Nanobody variants against an HTH arsR-type domain-containing protein

A glutamine on a helix of the target, an HTH arsR-type domain-containing protein, meets the nanobody studied here in two ways: through packing with its side chains and through hydrogen bonds with its backbone. None of these binders has been made or assayed, so the structures and the effects on binding are all predictions.

The target sequence is: MDLLEIFKALSNPTRLQILKGLKDPAKNFPPQDEGDVHTVGVCVSSIQEGIGLSQSTVSGYLATLQRVGLVEVRRIGQWTYYKRNEATISALAEIIGKDL

The starting nanobody is: EVQLVESGGGLVQPGRSLTLSCAASGFTFPPNYMGWYRQAPGKQRELVAAINAGGIRYADSVKGRFTISRDNAKNSIYLQMNSLRPEDTALYYCAASQMTSDGVKLYWGQGTQVTVSS

Predicted complex (target, then binder):
């Protein structure tokens, strides 16, 4: 786990708000055409629709979160899905509470 | 408190027009995203039209027939539905998204019924 890179990734209001929205994706993001959000995660188009930014901007934010392990990506056909990485977030919470 | 209230649904004959309204309250205006969705019995809820800072999007099935618009003074969005077809029969929902300190949130209205039949 690279703590500095994780803190850099979280130091953006939009990335933070996306990550928080992914705590309850069925409730927080517009319905998606393909894939069950509980099984595969939220597709990029539903995230883009919900936050109202360009797809390239949203993809960049999601790539930043994925690079540091805060979200996981899954590709099925032409669809790309994102989920919170609960293992990473749980480990981060332990480090913050005990080592910092 | 955020509320979305739809109105304007009803029974109409094929080929006729209808205008739906969605009155929004409790939002920091304008929301990042507002849209119309519909759900026919036994089907999944589907996008009809949406508006955000990046523009307007329509489902392919309604392009050229439906027009979404927004009136900032009334905190409302509208859906003008022309050339209605029986397959447009559905419960129509207003949805809005807002970025909050607790994350991205999506809000729904109660829906308004549109029935297109002879």
């Amino acid at each position: 786990m690279d703590l500095l890179e994780i803190f850099k990734a979280l130091s953006n209001p939009t990335r933070l708000q996306i990550l928080k929205g992914l705590k309850d994706p069925a409730k927080n993001f517009p319905p998606q055409d393909e894939g069950d959000v509980h099984t595969v995660g939220v597709c990029v188009s539903s995230i883009q629709e919900g936050i109202g930014l360009s797809q390239s901007t949203v993809s960049g934010y999601l790539a930043t979160l994925q690079r540091v392990g805060l979200v996981e990506v899954r590709r099925i056909g032409q669809w790309t899905y994102y989920k919170r990485n609960e293992a990473t977030i749980s480990a981060l919470a332990e480090i913050i509470g005990k080592d910092l | 408190e955020v509320q979305l209230v739809e109105s304007g649904g009803g029974l109409v004959q094929p080929g006729r027009s209808l205008t739906l309204s969605c009155a929004a309250s409790g939002f920091t205006f304008p929301p990042n995203y507002m849209g119309w969705y519909r759900q026919a019995p036994g089907k999944q809820r589907e996008l009809v039209a949406a508006i955000n800072a990046g523009g307007i999007r329509y489902a392919d099935s309604v392009k050229g027939r439906f027009t979404i618009s927004r009136d900032n003074a009334k905190n409302s969005i509208y859906l003008q539905m022309n050339s209605l077809r029986p397959e447009d029969t559905a419960l129509y929902y207003c949805a809005a998204s807002q970025m909050t300190s607790d994350g991205v949130k999506l809000y729904w209205g109660q829906g308004t019924q549109v029935t297109v039949s002879s």

Residues are numbered sequentially along each chain, without an antibody numbering scheme. The glutamine is target Q17, and it faces the binder's CDR3 loop, where M99, T100 and V104 all contact it. The site also includes the target's loop around F29, P30 and P31, and a helix whose end, E49 to I51, leads into G52 and L53. Binder Y33 in CDR1 lies against target P30 and E49, and binder R57 in CDR2 forms a salt bridge with that glutamate. Each design is made from the best one so far, called the incumbent, and compared with it.

What does Y33D+S97T do to the starting nanobody? Predicted binding is much weaker, and the start remains the incumbent. Before the changes, binder Y33 rests on target P30 and E49, while S97 in CDR3 hydrogen-bonds to the backbone of target G50. The variant cannot be placed reliably on the target, so its contacts are unknown. Aspartate removes an aromatic surface and would bring negative charge near a glutamate, a plausible cost, although this pair alone cannot assign the blame.

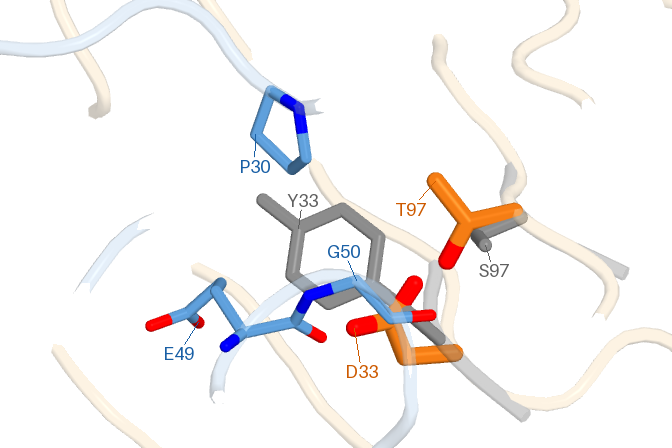
Y33D+S97T is laid onto the earlier pose near target P30, E49 and G50, with old side chains in gray, new ones in orange and target residues in blue. The close-ups each come from a single predicted structure, whose polar contacts are dashed; the text follows the consensus of the predictions, so the two can differ.

How does N32M+S97R fare? It too gives far weaker predicted binding and is set aside. In the incumbent, N32 of CDR1 only brushes target G50, I51 and G52, and binder S97 sits directly against G50. No dependable arrangement emerges for the variant. Because glycine lets a partner come close to the backbone, a long arginine may lack room where serine fits, though the methionine could also contribute.

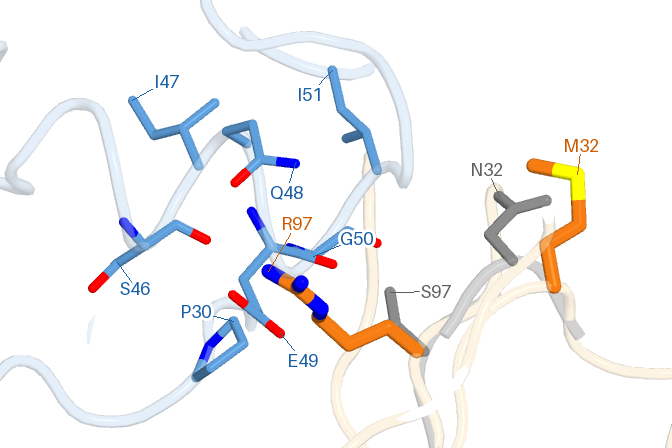
N32M+S97R is overlaid on the earlier pose, beside target P30 and the stretch from S46 to I51.

What follows from the neighboring CDR1 changes N32D+Y33G? Binding is predicted to weaken sharply, leaving the start in place. The light contact of binder N32 with the target's helix end and the packing of Y33 on target P30 and E49 give way to an uncertain pose. Glycine has no side chain to replace the ring, and aspartate adds a charge near target E49. Losing the tyrosine is a feature shared with the first design, which suggests that its packing matters.

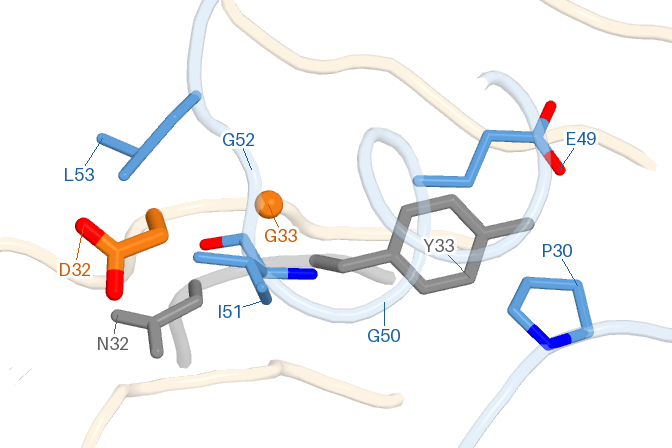
N32D+Y33G is shown with target P30 and residues E49 to L53.

Within CDR3, what is the effect of M99F+D102N? Predicted binding becomes much stronger, and this design is the new incumbent. Binder M99 packs against target T14, Q17 and I51, whereas F99 keeps Q17 and I51. Binder residue 102 grazes target K20 in either form. Nearby, binder V104 trades its packing on Q17 for a further backbone hydrogen bond to it, and binder L106 loses contact with target P30. A rigid phenyl ring may seat the loop better than flexible methionine does. That makes F99 the likelier contributor, but the two changes are not separated here.

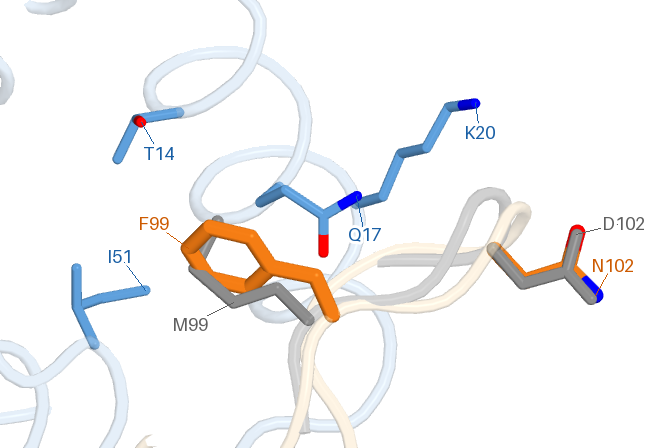
M99F+D102N appears with target T14, Q17, K20 and I51.

With F99 and N102 carried forward, what does K105V do? This single change makes predicted binding much weaker, and it is dropped. Binder K105 in CDR3 makes only glancing contact with target N28, and the valine variant has no trustworthy pose. So slight a contact does not explain the loss. Replacing a flexible, charged side chain with a branched, nonpolar one might alter the shape of the loop.

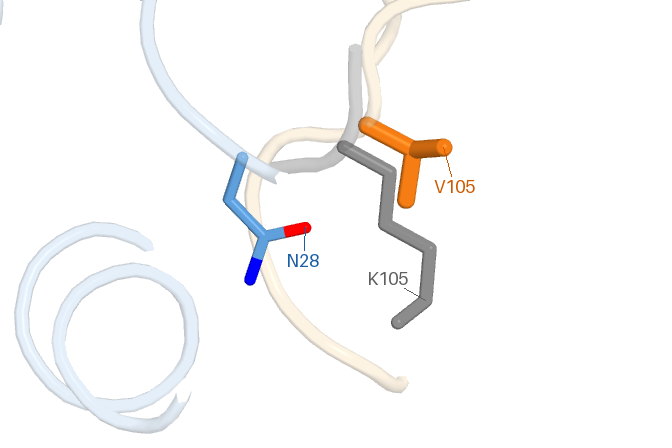
K105V is shown beside target N28.

One position along, how does L106Y compare with the incumbent? It falls far behind in predicted binding, so leucine stays. Binder L106 lies against target N28, just before the loop that carries the two prolines, while the placement of the tyrosine variant is unresolved. Tyrosine is longer and flatter and ends in a polar hydroxyl, so it may fit poorly into a space that accommodates leucine.

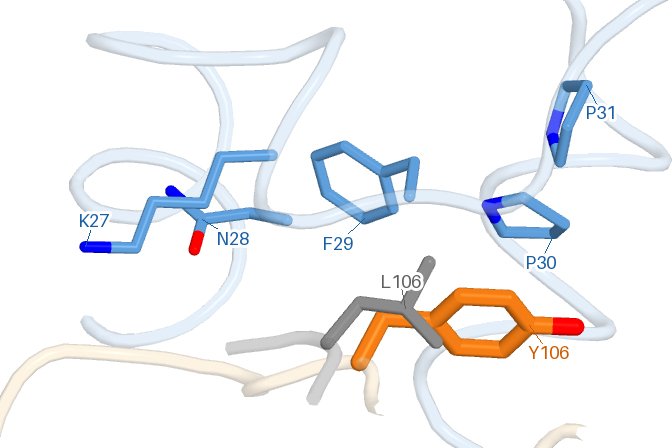
L106Y is shown with target K27, N28, F29, P30 and P31.

What happens with T100L in CDR3? The prediction is for much weaker binding, and the incumbent stands. Binder T100 hydrogen-bonds to target Q17 through its backbone. Leucine has the same backbone atoms, yet this variant finds no convincing position on the target. The bond alone does not account for that, but threonine's small, branched, polar side chain may help hold the backbone where the bond can form.

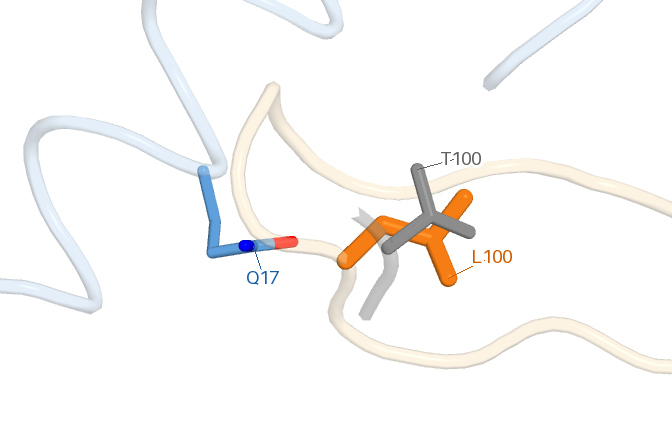
T100L is superimposed on the earlier pose next to target Q17.

Where does Y33Q+G103R rank? Its predicted binding is far weaker, and neither change is kept. In the incumbent, binder Y33 covers target P30 and E49, and G103 in CDR3 skims target Q17, K20 and G21. The variant's contacts cannot be read with confidence. Glutamine lacks the broad face of tyrosine, while arginine adds bulk and positive charge near a target lysine and removes glycine's backbone freedom. Either change could be responsible.

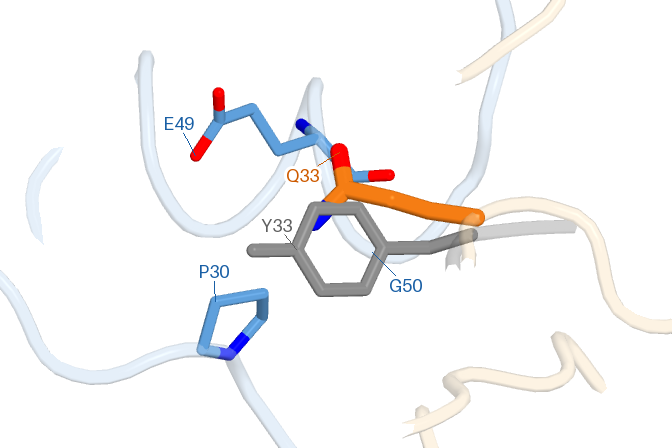
Y33Q is laid onto the earlier pose with target P30, E49 and G50.

What comes of F99M+V104F, which moves the phenyl ring along CDR3? Predicted binding weakens greatly, so the incumbent is retained. There, binder F99 packs against target Q17 and I51, and V104 combines backbone hydrogen bonds to Q17 with packing on target F29 and I51. The variant has no reliable bound structure. Since methionine at 99 is compatible with the starting pose, crowding by the larger residue at 104 is a reasonable suspicion, though it is not isolated.

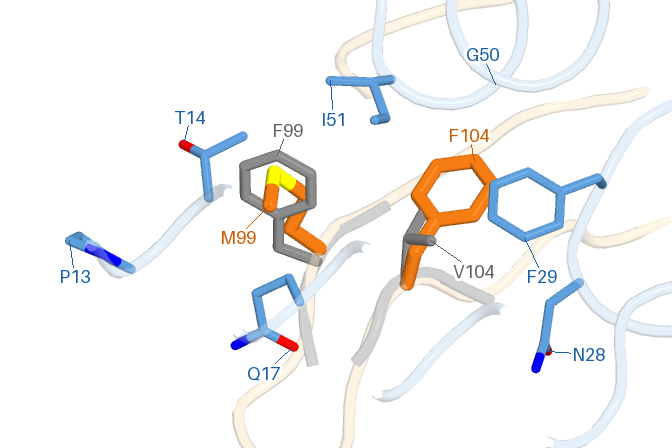
F99M+V104F is shown among target residues including T14, Q17, F29 and I51.

What does S97T do on its own? Predicted binding is stronger, and T97 joins F99 and N102 in a new incumbent. Threonine preserves serine's hydrogen bond to the backbone of target G50 and adds packing on that glycine, which S97 lacks in the preceding incumbent. Binder N32 meanwhile loses its packing on target I51. The extra methyl group probably fills a small gap while the hydroxyl keeps its role. This also points to Y33D as the likelier problem in the first design, although the surrounding sequence differs.

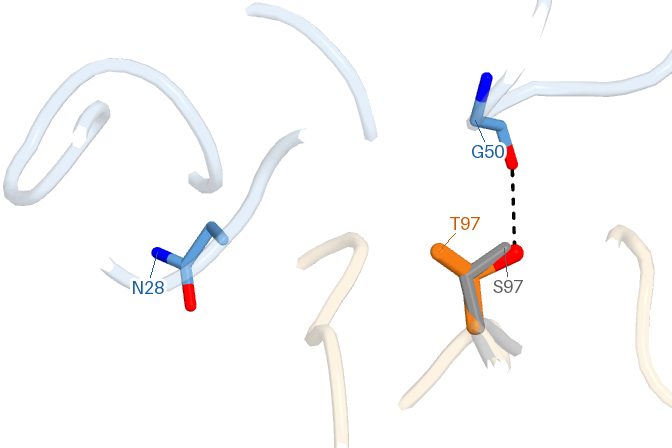
S97T is shown with target N28 and G50.

How does the binder respond to G54V+F99M? Predicted binding is about the same, and the incumbent holds. Binder G54 in CDR2 has no persistent target contact, whereas V54 reaches target L53. Methionine at 99 keeps the packing on target Q17 and I51 and adds T14, but binder V104 loses a backbone hydrogen bond to Q17. A gain in CDR2 may be offsetting a loss in CDR3, though both changes could also simply have little effect.

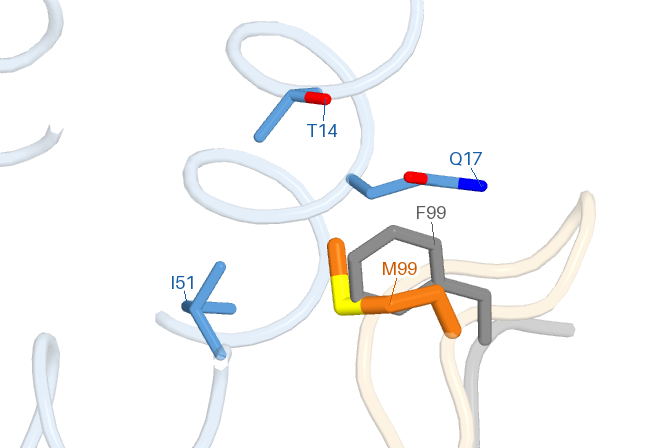
F99M appears beside target T14, Q17 and I51.

And what of G54V+N102D? The result is stronger predicted binding, so this design becomes the incumbent, with T97 and F99 retained. Binder V54 again packs against target L53, where glycine offers no steady contact. Residue 102, back to its starting aspartate, still only grazes target K20. The new nonpolar contact is an appealing explanation, but attraction between aspartate and lysine could help too, and neither change is tried alone.

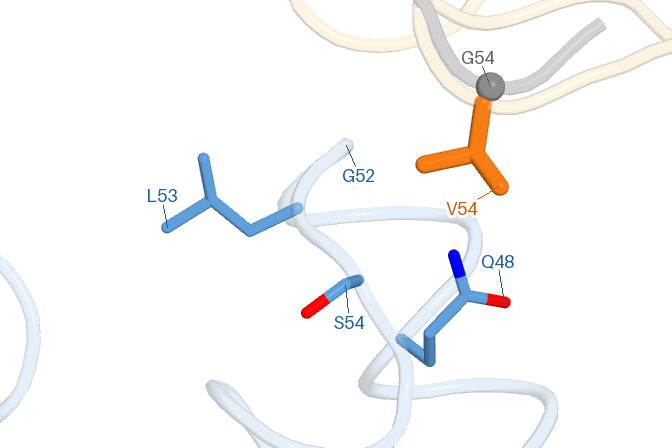
G54V is shown with target Q48, G52, L53 and S54.

What is the outcome of S101Y+L106W? Binding is expected to be much weaker, and both changes are discarded. Binder S101 uses its backbone to hydrogen-bond with target K20, and L106 rests on target N28. With two large aromatic side chains in their place, the model settles on no clear pose. The result agrees with L106Y in suggesting that rings suit position 106 poorly, although Y101 may do harm of its own.

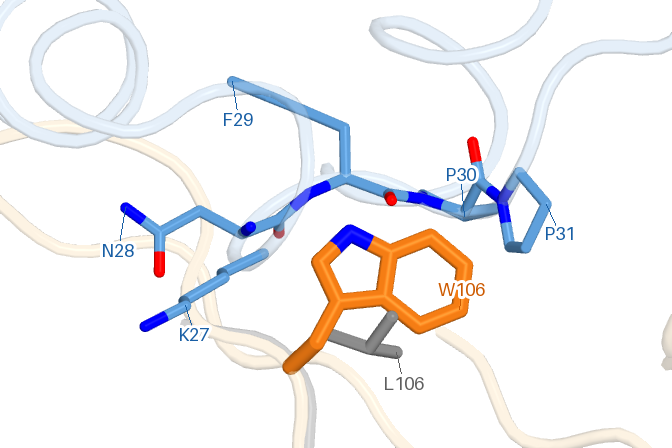
L106W is overlaid on the earlier pose beside target residues K27 to P31.

How does T100H+D102Y turn out? Predicted binding is far weaker than that of the incumbent, which stays. The backbone bond from binder T100 to target Q17 disappears, and H100 has no lasting contact. Y102 packs against target L16, where D102 only brushes K20. Binder V104 loses its hydrogen bonds to Q17 and its packing on target I51, while L106 gains a backbone bond to target K27. The loop appears to shift, and its new contacts seem a poor exchange for its hold on Q17.

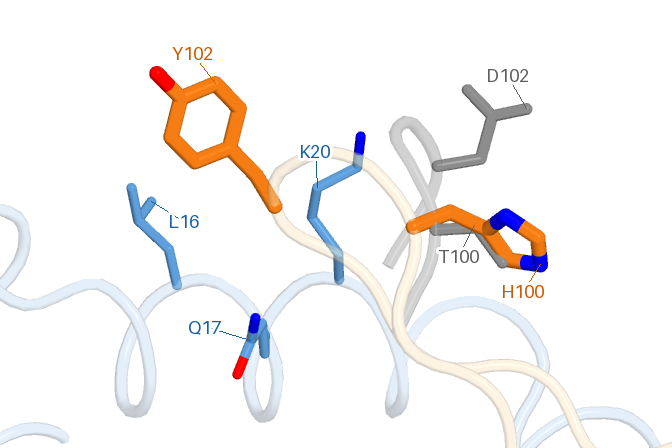
T100H+D102Y is shown with the old binder laid onto the new pose, near target L16, Q17 and K20.

What does F99M+G103Y bring? It weakens predicted binding by a wide margin and is not adopted. Binder M99 contacts target Q17 and I51 as F99 does, and Y103 packs on target K20 and N28 where glycine only skims the helix. Binder T97 and L106 gain packing on target P30, and L106 gains a backbone bond to K27. However, the S101 bond to target K20, the backbone-to-backbone bond from V104 to target Q17 and the packing of Y33 on target G50 are lost. As F99M also occurs in a design with unchanged predicted binding, the tyrosine is the likelier cause, perhaps by displacing the loop.

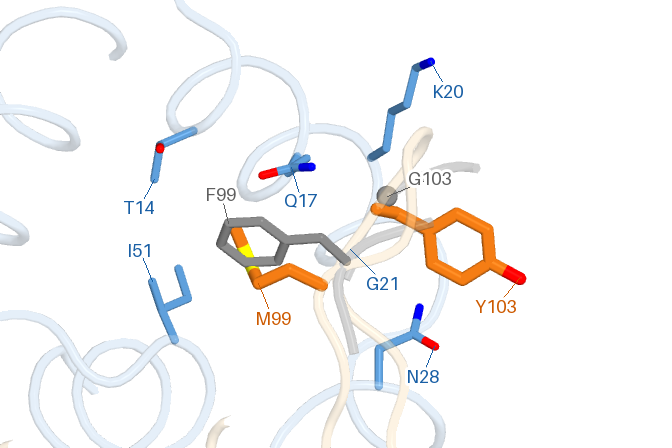
F99M+G103Y appears with target T14, Q17, K20, G21, N28 and I51.

What results from T100S+L106I? Predicted binding is much weaker, and the incumbent is unchanged. The backbone bond of binder T100 to target Q17 and the packing of L106 on target N28 cannot be followed into the variant, whose pose is uncertain. Serine removes a methyl group and isoleucine moves a branch closer to the backbone. Together with the single changes at these positions, this suggests that exact shape matters at one or both.

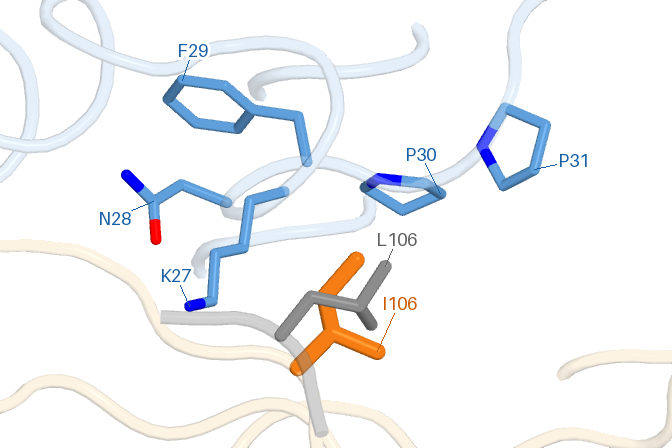
L106I is shown alongside target residues K27 to P31.

The best design overall is the one produced by G54V+N102D. It differs from the start by G54V+S97T+M99F, its predicted binding is much stronger, and its interface is modelled with confidence.

Its sequence is: EVQLVESGGGLVQPGRSLTLSCAASGFTFPPNYMGWYRQAPGKQRELVAAINAVGIRYADSVKGRFTISRDNAKNSIYLQMNSLRPEDTALYYCAATQFTSDGVKLYWGQGTQVTVSS

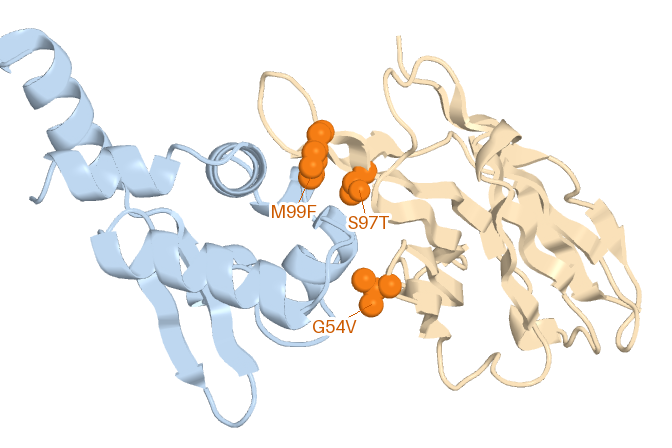
The whole final complex has the target in pale blue, the binder in pale orange and the side chains that differ from the start as orange spheres.

Against this target, the predictions favor a CDR3 whose backbone hydrogen-bonds to target Q17 through T100 and V104, and to target K20 through S101. Around those bonds they favor phenylalanine at binder position 99 against Q17 and I51, a compact valine at 104 against target F29 and I51, and leucine at 106 against target N28. Position 97 does best with threonine, which offers both a hydroxyl and close packing to target G50.

Outside CDR3, the favored binder keeps an aromatic Y33 over target P30, E49 and G50, and a small nonpolar V54 against target L53. Binder N32 and N52 hydrogen-bond to the target backbone at I51 and E49 respectively, R57 forms salt bridges with target D33 and E49, and framework Y37 and W108 pack on target P31, although N52, R57, Y37 and W108 are never varied.

The predictions argue against T100L, K105V and L106Y individually. With less certainty, since the changes come in pairs, they also argue against removing the ring at binder position 33 or adding bulk at 97 or at 101 to 104. Extra packing appears useful only while the backbone bonds of CDR3 to the target helix stay in place.